# Mutating a minibinder against the Bro-N domain of HI_1418

The starting design is a 70-residue minibinder built from strands and two helices, and it has no reliably predicted position on its target, the Bro-N domain of the uncharacterized Haemophilus influenzae protein HI_1418.

Target sequence: KNQIQFSTFNFKDLPVRVILDPKGEFWFCGTDVCHILGYTNSRKALQDHCKQGGVTKRYTPTKSADQEMTFINEPNLYRLIIKSRKPEAEPFEAWVFEEVLPQIRKTG

Starting binder: QDRIIMTITILLDGKAYEVRLTASGRIRVAEADKLSPEIRERLAEIVRENAEMFGGNPELPRRIIEAVRQ

Structure prediction before any mutation:
Amino acid sequence: KNQIQFSTFNFKDLPVRVILDPKGEFWFCGTDVCHILGYTNSRKALQDHCKQGGVTKRYTPTKSADQEMTFINEPNLYRLIIKSRKPEAEPFEAWVFEEVLPQIRKTG
Amino acid sequence: QDRIIMTITILLDGKAYEVRLTASGRIRVAEADKLSPEIRERLAEIVRENAEMFGGNPELPRRIIEAVRQ
């Protein structure tokens, strides 16, 4: 299917893949977020802290192979941020809401 | 240093194409010299059809389209 697959934003030098779905909702790559927030086992962190209604899976073609990636919505992103013990959690939250979302959200 | 701050990945016929926005405001199309004129126009069309996702930066889709067509 021909489309914009996702936008990648760099928090410092760390990538975060973001999808804006047709309904205007944002979806964040769970493993990218977990890496920034210090969760060493991203599958467990997503399972423990996210609600399934805000979890979706997308096939992501790569140069070497298709990979299934888990994306989470804004509420699940916040749930991960709250539970993180990493100092970067607070500036990461600020960066998402002040720099990422304004670039791709319709503001009026 | 002209760091990449945003990368848009466009899926066209099963292949991923990247368009990068730098901190200085430049738009760079990855592997631009390998893109046929037909592919460039199809990428531009995809960006135009999805321009509303850039509502917070309405100039961005126009600039991407210009860069892809070069």

All structures and effects here come from comparing computed interfaces, and none has been measured.

## Round 1: glutamate 52 to histidine

Glu52 sits in the binder's first helix, with no contacts that can be assigned yet. Histidine here is predicted to be helpful, and this becomes the best design so far. The binder now has a defined position, with His52 brushing target Leu20 and Pro22. A mostly neutral ring probably suits this patch better than a carboxylate, since target Asp21 lies between those residues.

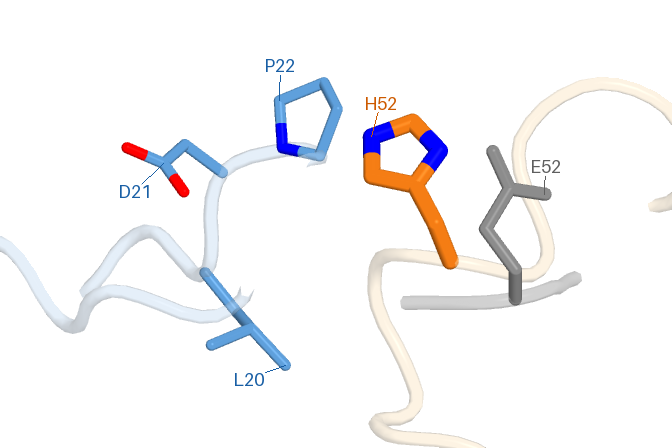
Glutamate 52 to histidine, with the old binder overlaid on the new pose, the old side chain gray, the new one orange, and target Leu20, Asp21 and Pro22 blue. Dashes in these pictures mark polar contacts in a single prediction; some don't hold up in repeat predictions, and the text doesn't count them.

## Round 2: methionine 6 to glutamine, methionine 53 to leucine, glycine 55 to valine, asparagine 57 to tyrosine

Met6, on the binder's first strand, rests against target Phe9, and Met53, in its first helix, against target Ile4 and Leu20. In the following loop, Gly55 grazes target Leu20, Ile104 and Arg105, while Asn57 has no consistent partner.

The set is predicted to be harmful and is dropped. The binder's placement becomes uncertain again. Lost methionine packing or a crowded loop could each be responsible.

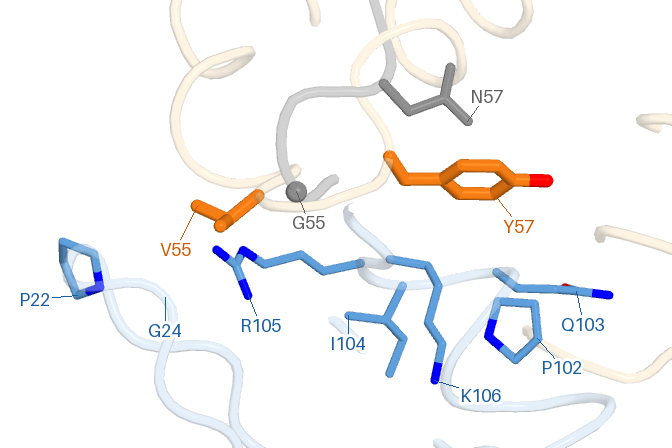
Asparagine 57 to tyrosine and glycine 55 to valine, with target Pro22, Gly24 and Pro102 through Lys106.

## Round 3: aspartate 13 to serine

Binder Asp13, in a loop, hydrogen bonds through its backbone to target Asn2. Serine is predicted to be harmful, leaving no dependable pose, so aspartate stays. Serine could make the same backbone bond, which suggests that aspartate's charge or its influence on loop shape matters.

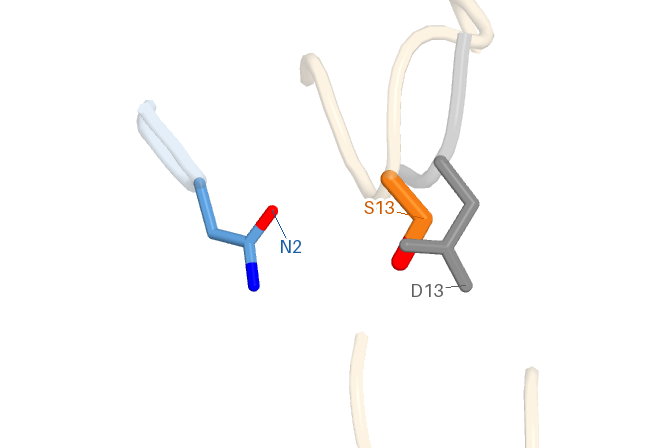
Aspartate 13 to serine, with target Asn2.

## Round 4: alanine 30 to valine

Ala30 lies in a binder loop with no regular target contact. The mutation is predicted to be slightly harmful and is not kept. The pose becomes uncertain, for reasons the contacts do not reveal.

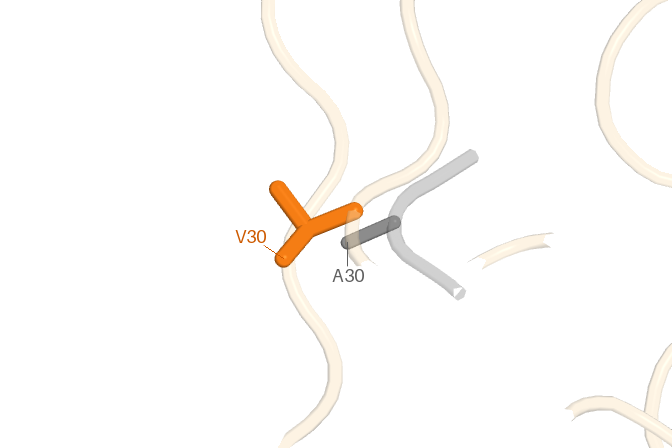
Alanine 30 to valine, with no target residue close enough to show.

## Round 5: alanine 16 to proline, glutamate 31 to glycine, proline 61 to leucine, isoleucine 64 to valine

Ala16 is on the binder's second strand, Glu31 in a loop, and Pro61 and Ile64 in the second helix. None consistently touches the target. Together the mutations are predicted to be helpful, and all four carry forward.

The new residues make no lasting contacts either, but binder Asn57 gains a hydrogen bond to the backbone of target Gln103. Removing a helical proline might reposition the nearby loop, though no single mutation can be credited.

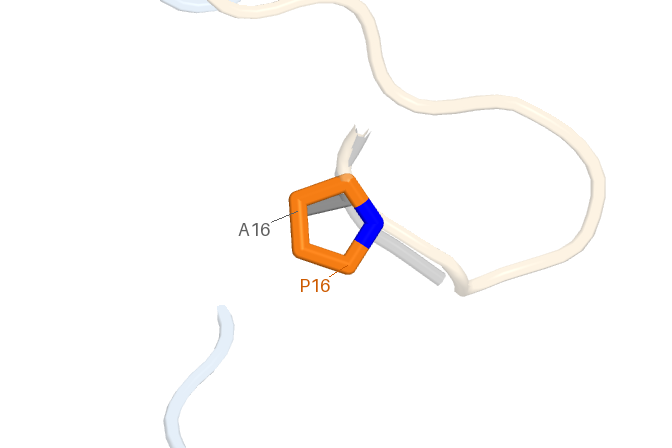
Alanine 16 to proline, with no target residue close enough to show.

## Round 6: isoleucine 5 to valine, threonine 7 to lysine, glycine 56 to leucine, leucine 60 to tyrosine

On the binder's first strand, Ile5 skims target Thr8, Phe9 and Asn10, and Thr7 pairs backbones with target Thr8. Binder Gly56 grazes target Ile104 and Lys106, and binder Leu60, in the second helix, grazes target Gln103.

This combination is predicted to be very harmful and is discarded. No clear pose remains. Losing a strand-favoring threonine or a flexible loop glycine may be the cause.

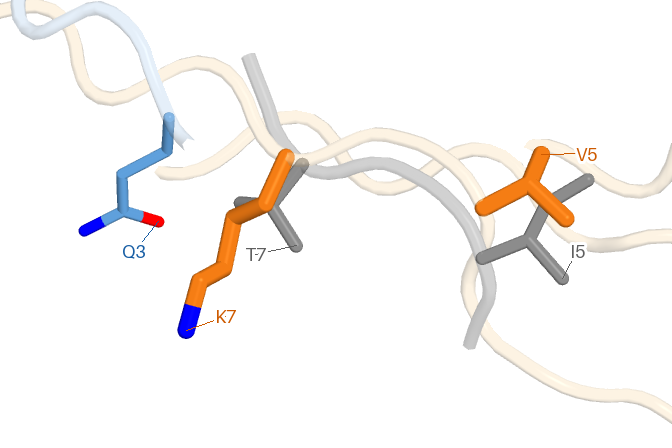
Threonine 7 to lysine and isoleucine 5 to valine, with target Gln3 and the old binder overlaid on the new pose.

## Round 7: isoleucine 5 to leucine, threonine 7 to histidine, aspartate 13 to glutamate, methionine 53 to leucine

Binder Ile5 and Thr7 lie along target residues 8 to 10, and binder Asp13 bonds to target Asn2. Binder Met53 nestles against target Ile4, Ile19 and Leu20.

The group is predicted to be very harmful, with no reliable placement, and is dropped. Removing two beta-branched residues may weaken the strand, although the other two mutations could matter as much.

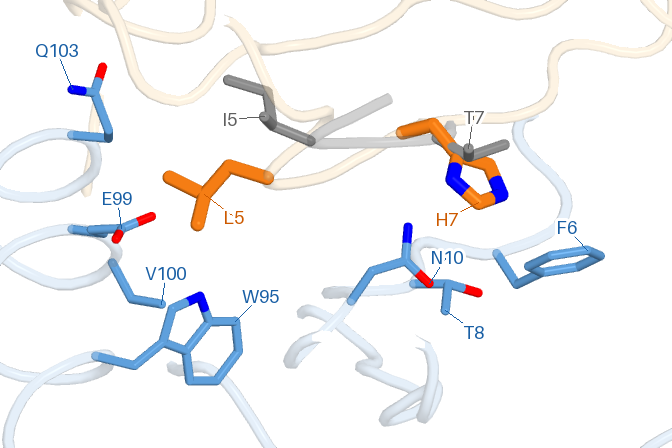
Isoleucine 5 to leucine and threonine 7 to histidine, with target residues including Phe6, Thr8, Asn10 and Gln103.

## Round 8: histidine 52 to valine

In the best design so far, His52 lies against target Asp21 and Pro22. Valine is predicted to be harmful, so histidine stays. Val52 reaches only target Pro22, and a new backbone bond between binder Gly56 and target Arg105 does not compensate. Valine is probably too short to cover the patch, and it is a poor helix former.

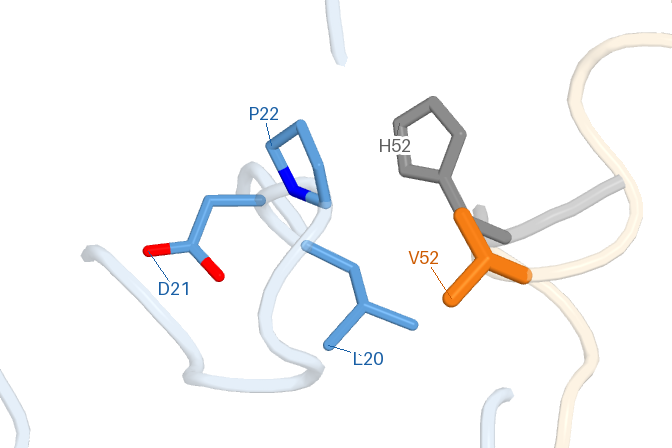
Histidine 52 to valine, with target Leu20, Asp21 and Pro22.

## Round 9: histidine 52 to tyrosine

The same histidine, against target Asp21 and Pro22, now becomes tyrosine. This is predicted to be helpful and gives a new best design so far. Tyr52 keeps both contacts and adds target Leu20, so the larger ring seems to cover more of the patch.

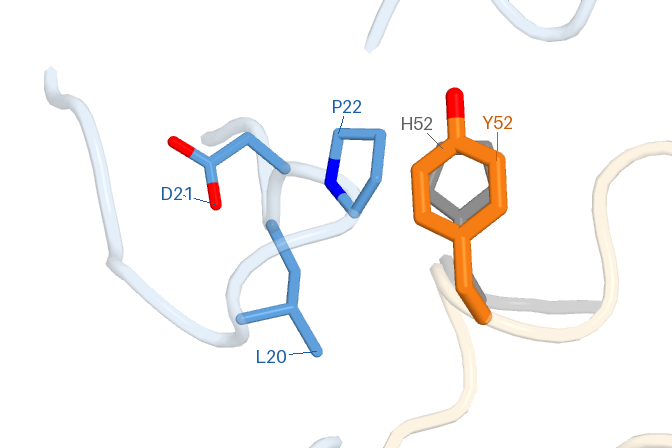
Histidine 52 to tyrosine, with target Leu20, Asp21 and Pro22.

## Round 10: aspartate 2 to glutamate, arginine 26 to aspartate, isoleucine 46 to leucine, tyrosine 52 to phenylalanine

Binder Asp2, in a loop, and Arg26, on the third strand, lack steady target partners. In the first helix, Ile46 meets target Asn2 and Gln3, and Tyr52 covers target residues 20 to 22.

The set is predicted to be very harmful and is rejected. Leu46 keeps its contacts and positions 2 and 26 gain none, but Phe52 loses target Leu20. Binder Ile8 and Phe54 leave target Ile4, and binder Leu11 leaves target Pro61. That lost nonpolar packing probably outweighs new contacts with target Asn2, Asn10 and Ile104. The missing hydroxyl cannot be singled out.

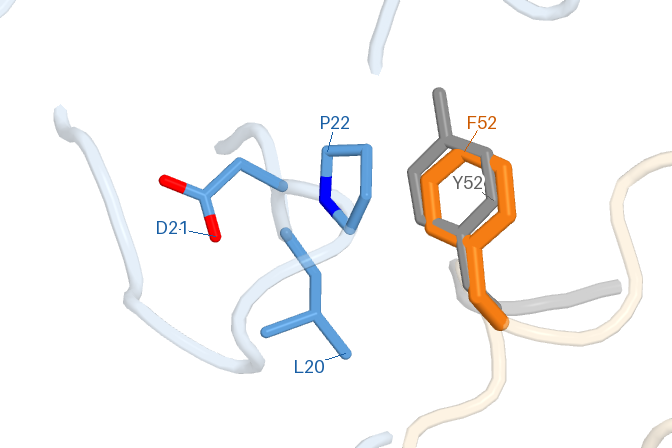
Tyrosine 52 to phenylalanine, with target Leu20, Asp21 and Pro22.

## Round 11: methionine 6 to glutamine, leucine 11 to histidine, glycine 56 to glutamine, asparagine 57 to glutamate

Binder Met6 touches target Phe9. Further along that strand, Leu11 pairs backbones with target Gln3 and leans on target Gln5 and Pro61. In the binder's loop, Gly56 skims target residues 104 to 107, and Asn57 bonds to target Gln103.

These mutations are predicted to be very harmful and are left behind. Gln6 still touches target Phe9 and hydrogen bonds to target Ser7, Gln103, Thr107 and Gly108, while His11 adds a bond to target Gln5. However, Gln56 loses touch, Glu57 trades its bond for contact with target Lys106, and binder Ile8 leaves target Ile4. Polar groups must shed water to pair up, so the extra bonds may not repay these losses.

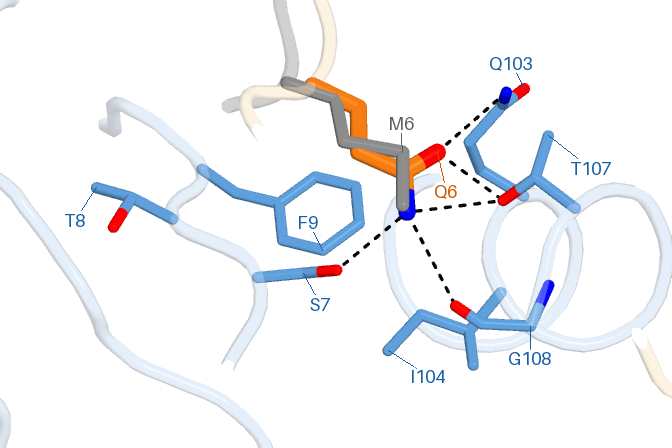
Methionine 6 to glutamine, with target residues including Ser7, Phe9, Gln103 and Thr107.

## Round 12: arginine 42 to glutamine

Arg42, in the binder's first helix, only just reaches target Asn2. Glutamine is predicted to be harmless but offers no gain, so arginine stays. The faint contact disappears, suggesting it contributes little.

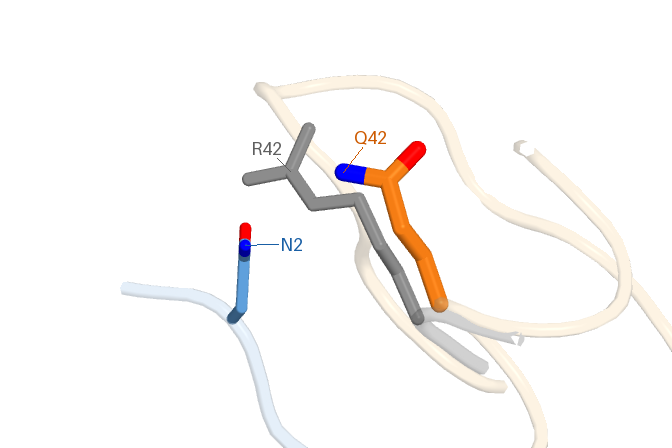
Arginine 42 to glutamine, with target Asn2.

## Round 13: leucine 21 to valine, tyrosine 52 to histidine, glycine 55 to alanine, glutamate 59 to aspartate

Leu21, on the binder's second strand, touches target Gln103. Binder Tyr52 covers target residues 20 to 22, Gly55 brushes target Leu20 and Ile104, and Glu59, in the second helix, has no regular partner.

The combination is predicted to be very harmful and is dropped, its pose no longer clear. Both sets that replace Gly55 lose the pose, hinting that the loop needs glycine, but neither isolates it.

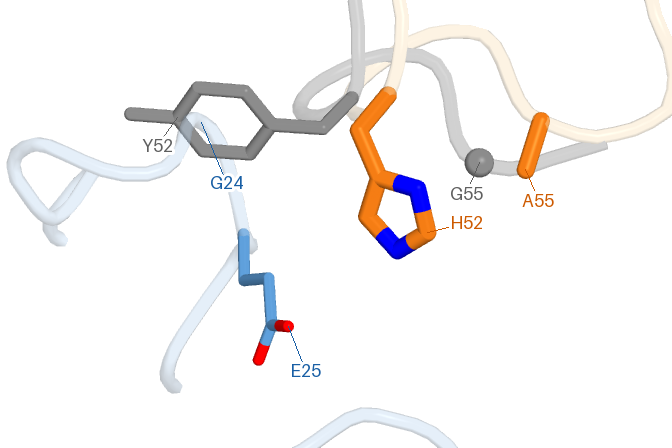
Tyrosine 52 to histidine and glycine 55 to alanine, with target Gly24 and Glu25 and the old binder overlaid on the new pose.

## Round 14: leucine 11 to tyrosine

Binder Leu11 pairs with target Gln3 and fits against target Gln5 and Pro61. This one mutation is predicted to be very harmful, and leucine stays. The binder has no settled position, perhaps because the bulky ring cannot fit without disturbing the strand pairing.

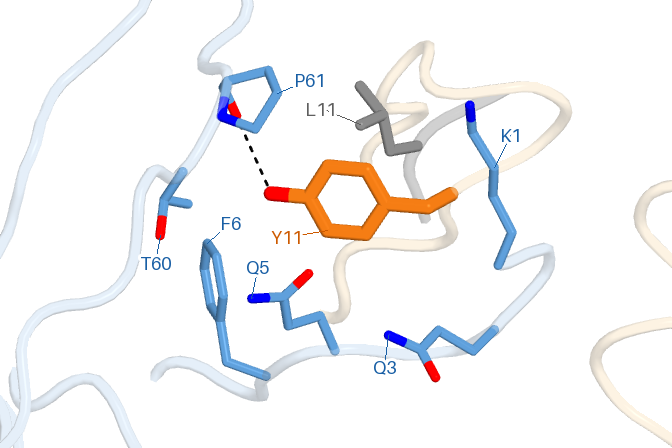
Leucine 11 to tyrosine, with target residues including Gln3, Gln5 and Pro61.

## Round 15: isoleucine 8 to phenylalanine, threonine 9 to serine, leucine 11 to asparagine, asparagine 50 to tyrosine

Binder Ile8 and Asn50 meet target Ile4 from the strand and helix respectively. Binder Thr9 pairs backbones with target Gln5 and Phe6, and Leu11 contacts target Gln3, Gln5 and Pro61.

The set is predicted to be harmful and is not kept. Strand pairing survives, and contacts appear, including Asn11 with target Lys1 and Tyr50 with target Gln3. Yet Phe8 only grazes target Ile4, and Asn11 loses target Pro61, so poorer nonpolar fit is a plausible cause.

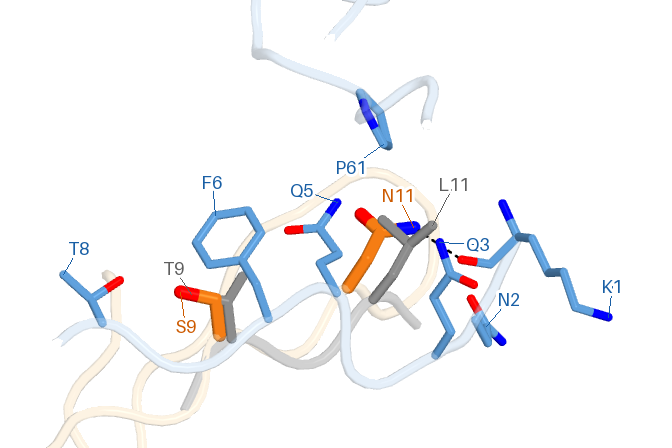
Leucine 11 to asparagine and threonine 9 to serine, with target residues including Lys1, Gln3, Gln5, Phe6 and Pro61.

## Round 16: isoleucine 5 to valine, tyrosine 52 to histidine, proline 58 to arginine, valine 68 to isoleucine

Binder Ile5 lightly touches target residues 8 to 10 and Gln103, and binder Tyr52 covers target residues 20 to 22. Pro58 and Val68, in the binder's second helix, have no steady contacts.

Together these are predicted to be helpful, and all are kept. Val5 loses target Gln103, His52 loses target Leu20, and Arg58 and Ile68 gain no partners. Elsewhere, binder Met53 picks up target Phe6 and Leu20, and binder Asn50 picks up target Gln3. The first helix may be seated better, though the responsible mutation is unknown.

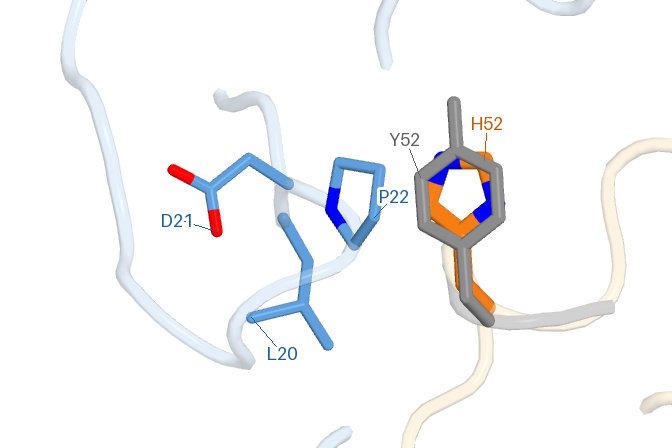
Tyrosine 52 to histidine, with target Leu20, Asp21 and Pro22.

## What this target wants from a binder

Round 16 gives the best design overall, predicted to be far better than the start and to have a well-defined interface. Its new residues are Val5, Pro16, Gly31, His52, Arg58, Leu61, Val64 and Ile68.

Final binder: QDRIVMTITILLDGKPYEVRLTASGRIRVAGADKLSPEIRERLAEIVRENAHMFGGNRELLRRVIEAIRQ

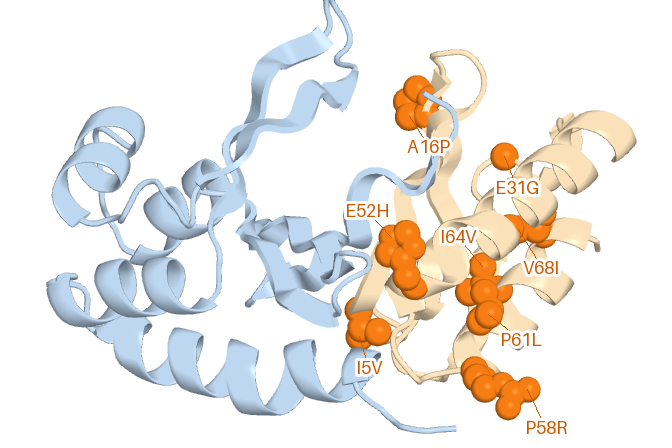
The final complex, with the target pale blue, the binder pale orange and side chains that differ from the start as orange spheres.

The predictions favor a binder strand that pairs with the target's N-terminal strand through the backbones of Thr7, Thr9 and Leu11, with Asp13 just beyond. They also favor nonpolar side chains around it: binder Ile8, Met53 and Phe54 on target Ile4, binder Met6 on target Phe9, and binder Leu11 on target Pro61.

At binder position 52 they favor histidine or tyrosine against target Asp21 and Pro22, with tyrosine ahead in the only direct comparison. The favored binder loop keeps Gly55, Gly56 and Asn57, with the last two bonding to the backbone of target Lys106, though these positions are only mutated in groups.

The predictions argue against glutamate or valine at binder position 52, tyrosine at 11, serine at 13, and gaining polar contacts at the cost of packing around target Ile4.